Interviewer: The target is a DUF4160 domain-containing protein from Verrucomicrobiota.

Target sequence: MPVLSKFYGIVIRMVFTRAFAAHFHAIYGQCELMVGIAPLRVIQGDAPLRVQDMVLEWAAAHQRELLDDWIRCGSALPPLPIAPLQ

Starting minibinder: SAEELEAALEALKESVKAKLGGGKGFKELEKELYDFFKAVAKEEKEDKEAAKKALAGLYKLILDNFPDKFLEFNQVVETMFPQVEAEIAAEEQ

Computed backbone of the complex, before any changes:
């Protein structure tokens, strides 16, 4: 599962699956979030509130890149890296 | 089959363009979308890459031609696929 970005101990990964609409995964230690892209929301999982806030802030700044990467993953193309949260 | 799914996608693309381009919404596409998603779900059991490519092709059409409707499309997918999967499971009993 390709890594799109890393920041503050958080790893962003993406896999195309039809079980959910456009989404990505955020991993922080033992925690994992499944995050919808449109709309931006936590679909499943739990993590410290500050981690959830950082993930959603990052995703809001890169929403178009995330959608483009989702389509690339579905089209058997590697996703492009996305700049980390500043 | 992958060929049948590709043909279904091309027919759906024309209907999507006609209806969304003509000011209609996803409600007027419900049956066509349902039938397409059922075909995708069935094909995924035999050729996952063909199923992924077909679904990604529809996402691309929406994002490229009707970006203002992408949020709504995503919600349609989230609502409709569980219904599709339940129907397929019932048919396989």
């Amino acid at each position: 599962m390709p890594v799109l970005s890393k920041f503050y101990g958080i790893v962003i990964r993406m896999v195309f699956t039809r079980a959910f609409a456009a989404h990505f995964h955020a991993i922080y230690g033992q925690c994992e979030l499944m995050v919808g892209i449109a709309p931006l929301r936590v679909i499943q999982g739990d993590a410290p509130l500050r981690v959830q806030d950082m993930v959603l802030e990052w995703a809001a700044a890169h929403q178009r890149e995330l959608l483009d990467d989702w389509i690339r993953c579905g089209s058997a193309l590697p996703p492009l890296p996305i700049a980390p949260l500043q | 089959s992958a060929e049948e799914l590709e043909a279904a996608l091309e027919a759906l693309k024309e209907s999507v363009k006609a209806k969304l381009g003509g000011g209609k919404g996803f409600k007027e596409l419900e049956k066509e979308l349902y039938d397409f998603f059922k075909a995708v779900a069935k094909e995924e059991k035999e050729d996952k890459e063909a199923a992924k490519k077909a679904l990604a092709g529809l996402y691309k059409l929406i994002l490229d031609n009707f970006p203002d409707k992408f949020l709504e499309f995503n919600q349609v997918v989230e609502t409709m696929f569980p219904q599709v999967e339940a129907e397929i499971a019932a048919e396989e009993q």

All structures and effects of edits here are inferred from computer predictions, not measured. What does the first mutant, F70M in the binder's helix 4, do?

Designer: It ranks about level with the start, which remains the running best. The phenylalanine lies against target A38 and L67, while the flexible methionine keeps only L67. Elsewhere, binder Y59 gains a hydrogen bond to the backbone of target A22, so the loss and gain may offset each other.

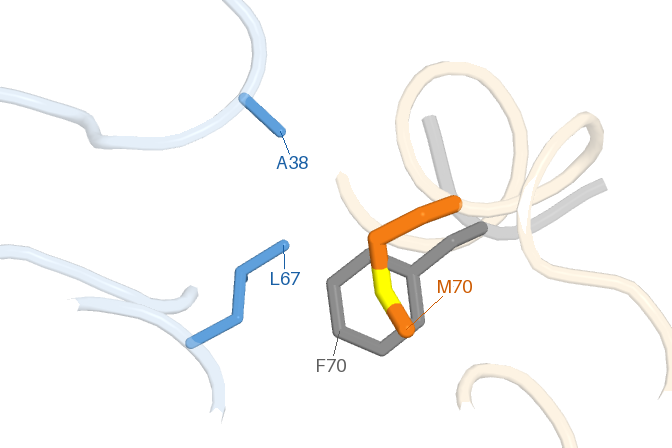
F70M beside target A38 and L67, with the old side chain in gray, the new one in orange and target residues in blue. Here and below, any dashes link polar atoms that lie close in one sampled model; the text counts only contacts that most of the models share.

Interviewer: What about L63M, in helix 3?

Designer: That edit is predicted to diminish binding. Leucine rests on target L67 and I71, a hydrophobic patch on a helix. The mutant has no reliable placement on the target, so I can only infer that branched leucine fits there better than the longer methionine.

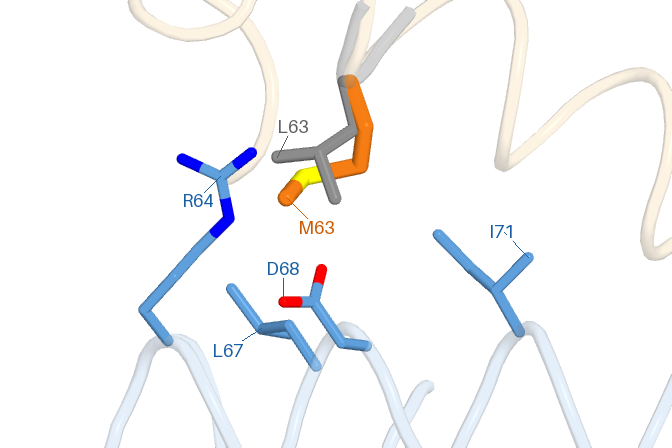
L63M with target R64, L67, D68 and I71.

Interviewer: How does E44D, in helix 2, fare?

Designer: It ranks worse. Glutamate lies along target R18 and forms a salt bridge with it. Aspartate keeps the charge but is one carbon shorter and may not reach as well, though the mutant's modelled position is too uncertain to tell.

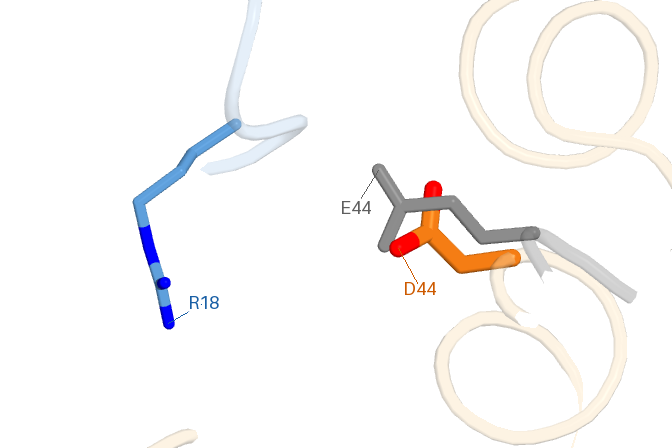
E44D with target R18.

Interviewer: And L63K, back in helix 3?

Designer: Predicted affinity falls sharply, and no trustworthy bound arrangement emerges. Lysine would bring a charge to where leucine covers target L67 and I71. Burying that charge among hydrophobic side chains is probably costly.

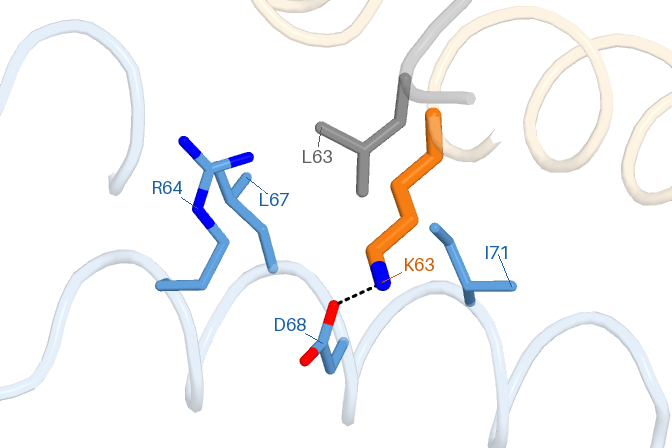
L63K alongside target R64, L67, D68 and I71.

Interviewer: What happens with Y59L, on the same helix?

Designer: It is a large predicted loss. Tyrosine leans on target I71, and leucine offers less reach, no aromatic ring and no hydroxyl. Without a dependable structure for the mutant, I cannot say which matters most.

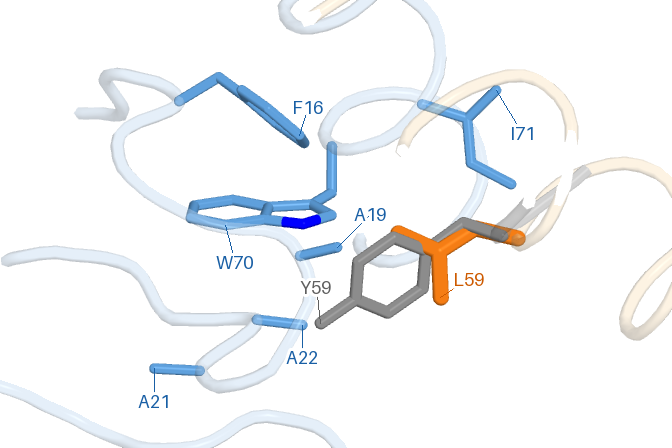
Y59L among target F16, A19, A21, A22, W70 and I71.

Interviewer: Suppose the edit is Y59W instead?

Designer: That is computed to be strongly unfavorable too, and the new contacts are unresolved. Tryptophan is aromatic, but it is bulkier than tyrosine and lacks the hydroxyl. An aromatic ring alone seems insufficient for the site beside target I71.

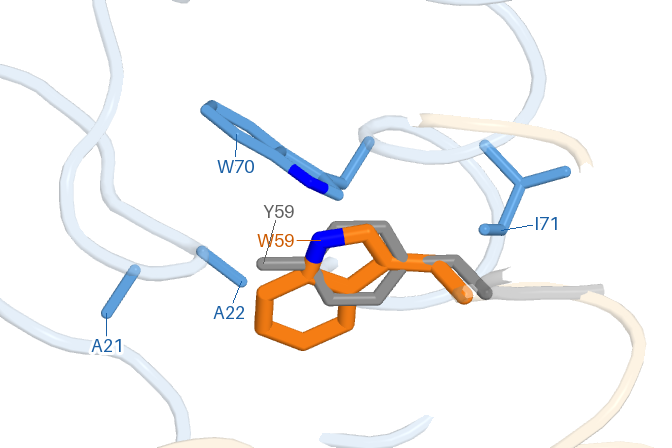
Y59W with target A21, A22, W70 and I71.

Interviewer: Where does L71R, in helix 4, land?

Designer: It ranks far worse than the running best. The binder's leucine touches A38 and P39 in a target loop. A long, charged arginine plausibly suits that small nonpolar surface poorly, although the prediction cannot place this mutant with confidence.

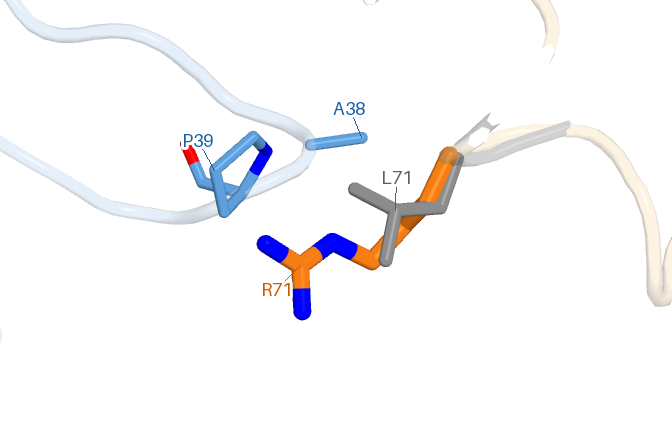
L71R laid onto the earlier design's pose, with target A38 and P39.

Interviewer: And L71A, at the same position?

Designer: Predicted affinity rises, and this mutant becomes the running best. Alanine still touches target A38 but lets go of P39. Meanwhile, binder Y59 picks up target F16, and binder F70 loses target A38. A small side chain may let the helix settle more comfortably against the loop, even while covering less of it.

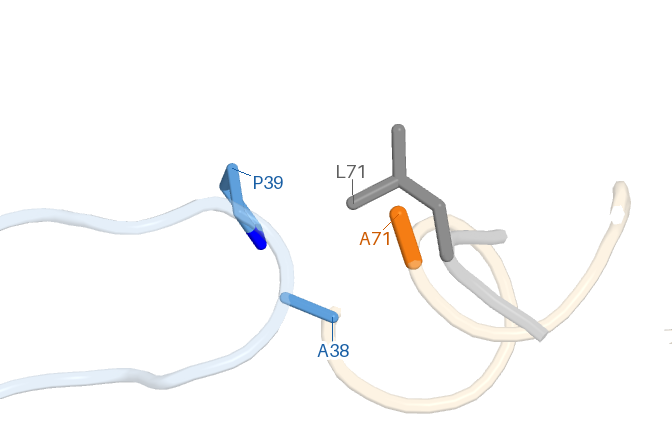
L71A with target A38 and P39.

Interviewer: With L71A carried forward, what does E44Q do in helix 2?

Designer: It is computed to be unfavorable. Glutamine still lies against target R18, but a hydrogen bond replaces the salt bridge. Binder F70 regains target A38, which is not enough to compensate. Taken with the aspartate mutant, this suggests that position 44 needs both glutamate's length and its charge.

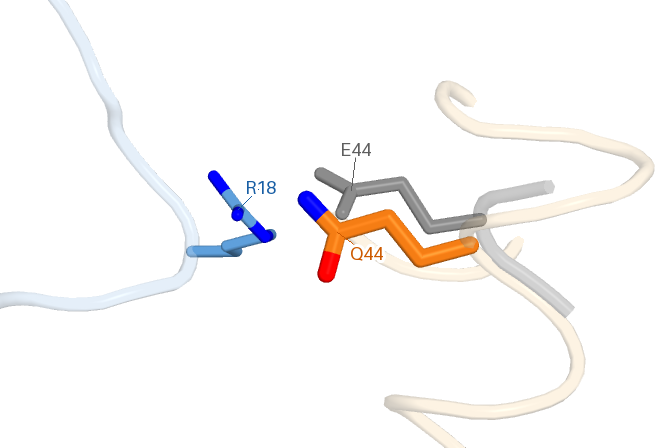
E44Q beside target R18.

Interviewer: How about N74M, in helix 4?

Designer: That brings a predicted loss. In the running best, asparagine touches target A21 and hydrogen bonds to the backbone of target A22 and A38. Methionine keeps A21 and reaches target W70, but gives up those bonds. The added nonpolar contact apparently does not repay leaving the backbone groups without their partner.

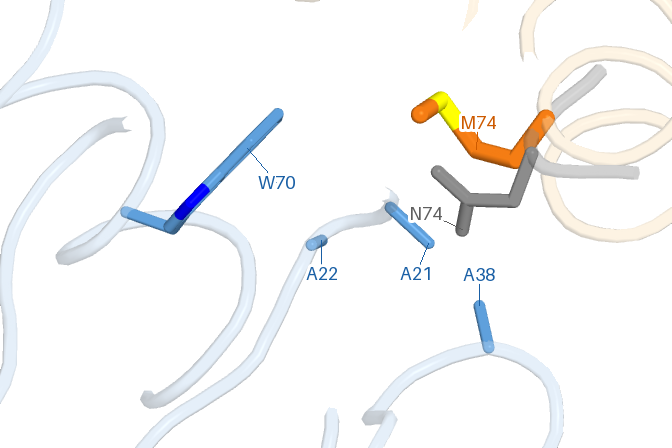
N74M with target A21, A22, A38 and W70.

Interviewer: What comes of F70L, one turn earlier?

Designer: Predicted binding is essentially unchanged, so the edit is not kept. Leucine holds on to target L67 and adds A38, while binder Y59 loses target F16. This spot seems to accept a hydrophobic side chain without requiring a ring.

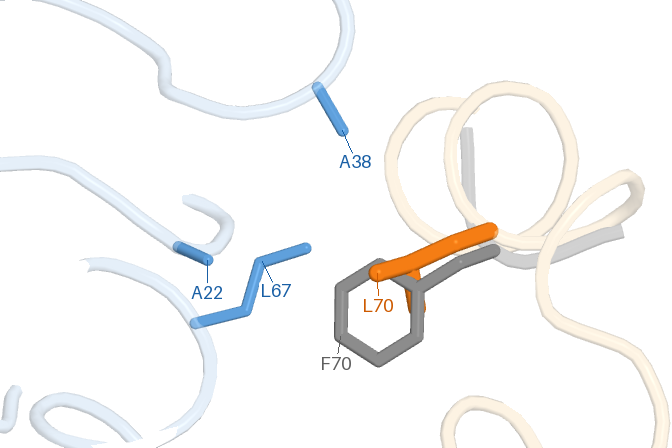
F70L with target A22, A38 and L67.

Interviewer: And F70Y?

Designer: It is predicted to diminish binding greatly, leaving no credible model of the complex. The only addition is a hydroxyl on the ring that meets target L67. My inference is that the polar tip is crowded or buried without a partner.

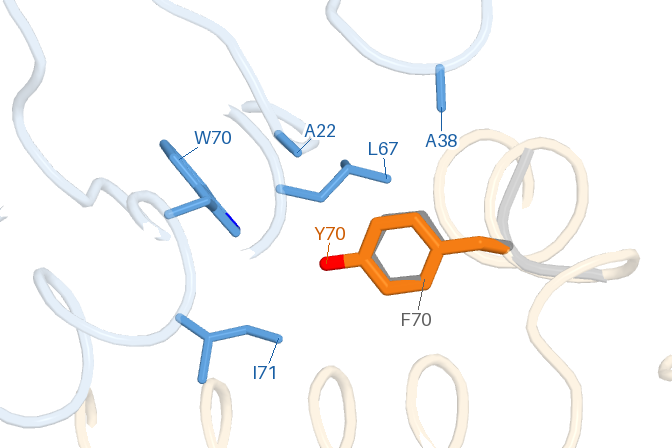
F70Y laid onto the earlier design's pose, with target A22, A38, L67, W70 and I71.

Interviewer: What does N74L give?

Designer: A steep fall in predicted affinity. The mutant's contacts are uncertain, but a leucine side chain cannot make asparagine's hydrogen bonds to the backbone of target A22 and A38. Its branched shape may also be harder to accommodate than methionine's.

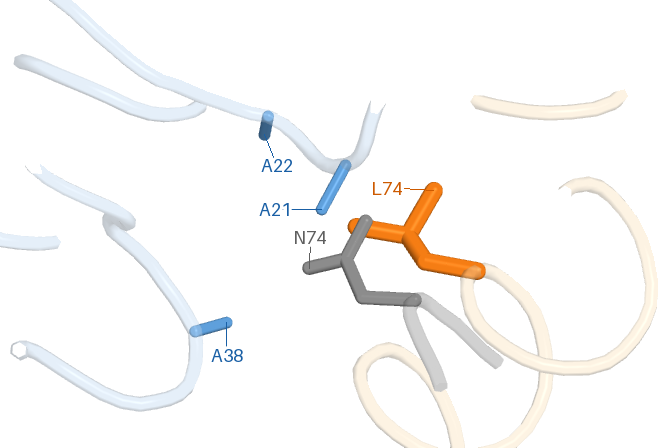
N74L beside target A21, A22 and A38.

Interviewer: Further along helix 4, how does E85D compare?

Designer: It ranks far better and becomes the running best. Both glutamate and aspartate form a salt bridge with target R18, so the contacts do not explain the large predicted gain. The shorter side chain might hold its charge in place with less loss of flexibility, but that is conjecture. The same shortening ranks worse at binder position 44, so the preferred length depends on the position.

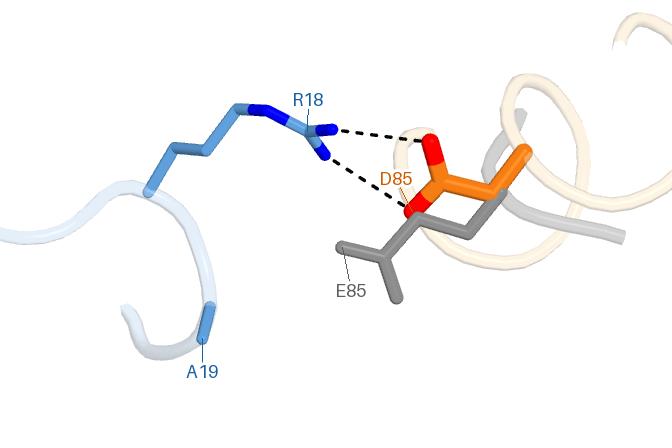
E85D with target R18 and A19.

Interviewer: On top of L71A and E85D, what is the effect of N74Q?

Designer: It is computed to be highly unfavorable. Glutamine preserves the contact with target A21 and the hydrogen bonds to the backbone of A22 and A38. However, the binder shifts on the target, and binder E78 loses its salt bridge to target R41. Keeping those bonds with a longer side chain probably displaces the rest of the interface.

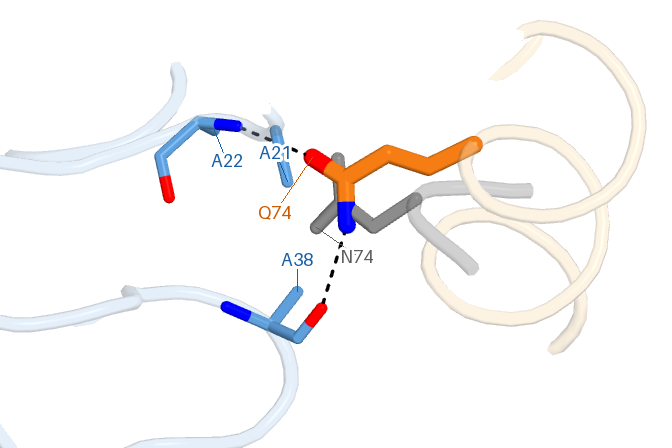
N74Q with target A21, A22 and A38.

Interviewer: How does F70M fare in this background?

Designer: Here it is predicted to boost binding, and it joins the running best. Phenylalanine touches only target L67 at this stage, whereas methionine reaches A38 as well. Binder Y59 now rests on target A22 and hydrogen bonds to its backbone, binder L63 gains target D68, and binder A71 leaves target A38.

The same edit is neutral in the starting design, so its benefit appears to depend on L71A, E85D or both. The Y59 hydrogen bond forms in both cases and cannot explain the difference alone.

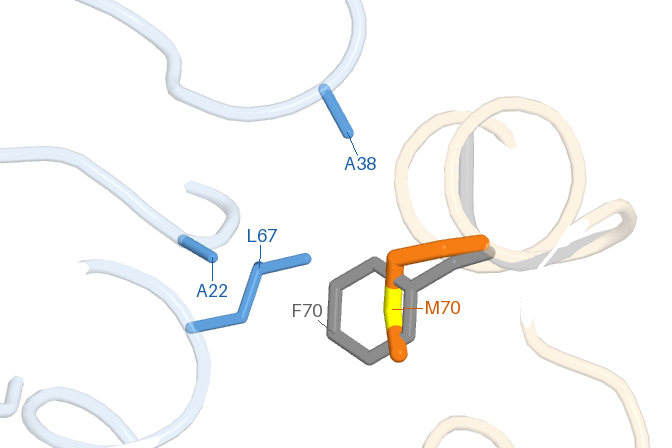
F70M with target A22, A38 and L67.

Interviewer: What about Y59F, in helix 3?

Designer: This mutant ranks far worse, with no reliable bound position. In the running best, tyrosine nestles against target A22, W70 and I71 and hydrogen bonds to the A22 backbone. Phenylalanine removes only the hydroxyl, which points to that group as important. The leucine and tryptophan mutants fit that reading, although the starting design they come from does not show the bond.

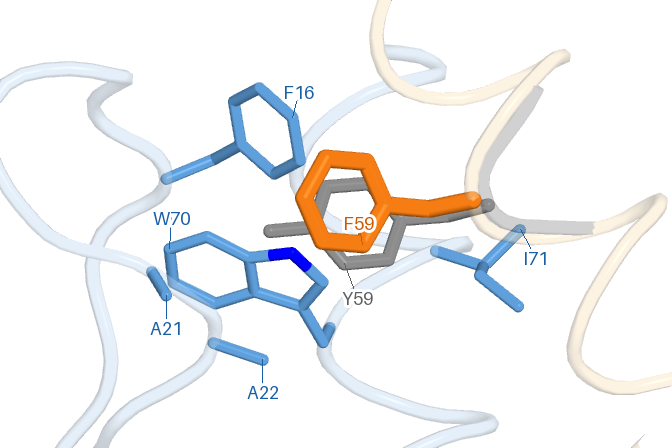
Y59F laid onto the earlier design's pose, with target F16, A21, A22, W70 and I71.

Interviewer: And E78M, in helix 4?

Designer: Predicted affinity holds about steady, and the running best keeps its glutamate. Both side chains touch target A21, but methionine trades the salt bridge with target R41 for contact with target F20. Nonpolar packing may make up for the lost charge pair. This also suggests that the missing salt bridge is not the whole explanation for N74Q.

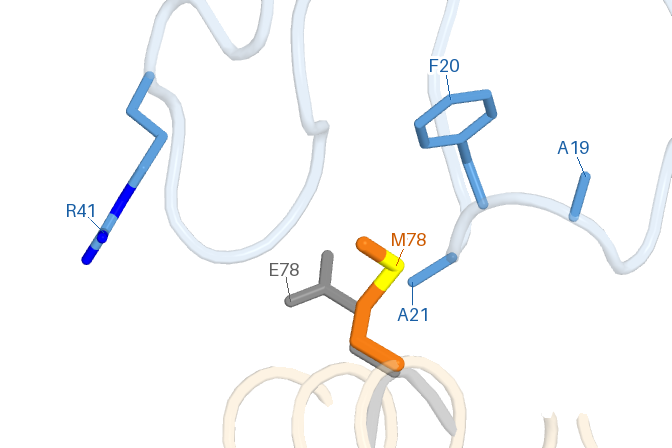
E78M with target A19, F20, A21 and R41.

Interviewer: Which design ranks best overall?

Designer: The one carrying F70M, L71A and E85D. It ranks far better than the start, and its interface is predicted with confidence.

Its sequence: SAEELEAALEALKESVKAKLGGGKGFKELEKELYDFFKAVAKEEKEDKEAAKKALAGLYKLILDNFPDKMAEFNQVVETMFPQVDAEIAAEEQ

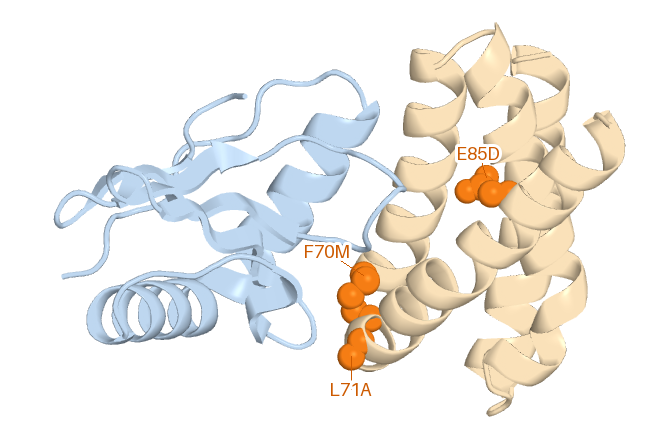
The whole final complex, with the target in pale blue, the binder in pale orange and the side chains that differ from the start as orange spheres.

Interviewer: What does this target want from a binder?

Designer: The predictions favor closely fitted nonpolar side chains against the target helix bearing L67 and I71. That means leucine at binder position 63, in preference to methionine and especially lysine. Position 70 accepts phenylalanine, leucine or methionine, with methionine ahead of phenylalanine once the other two edits are present. Avoid tyrosine there.

Against the target's loops, they favor precise hydrogen bonds to the backbone: binder Y59 to target A22, and binder N74 to target A22 and A38. Every replacement tried at either position ranks worse, even the closest chemical relatives. Beside target A38 and P39, binder position 71 does best with a small alanine and poorly with arginine.

Around target R18, the preference is for acids of particular lengths, glutamate at binder position 44 and aspartate at 85. Avoid shortening or neutralizing the former. Binder position 78 is more forgiving, taking either a salt bridge or a nonpolar contact.

The rest of the modelled interface includes binder K52, L55 and A56 on target F16, and a backbone hydrogen bond from binder K53 to target G74. Binder K60, V77 and F81 touch target I71, A21 and R18, respectively. No mutant varies those binder positions, so their preferences remain open.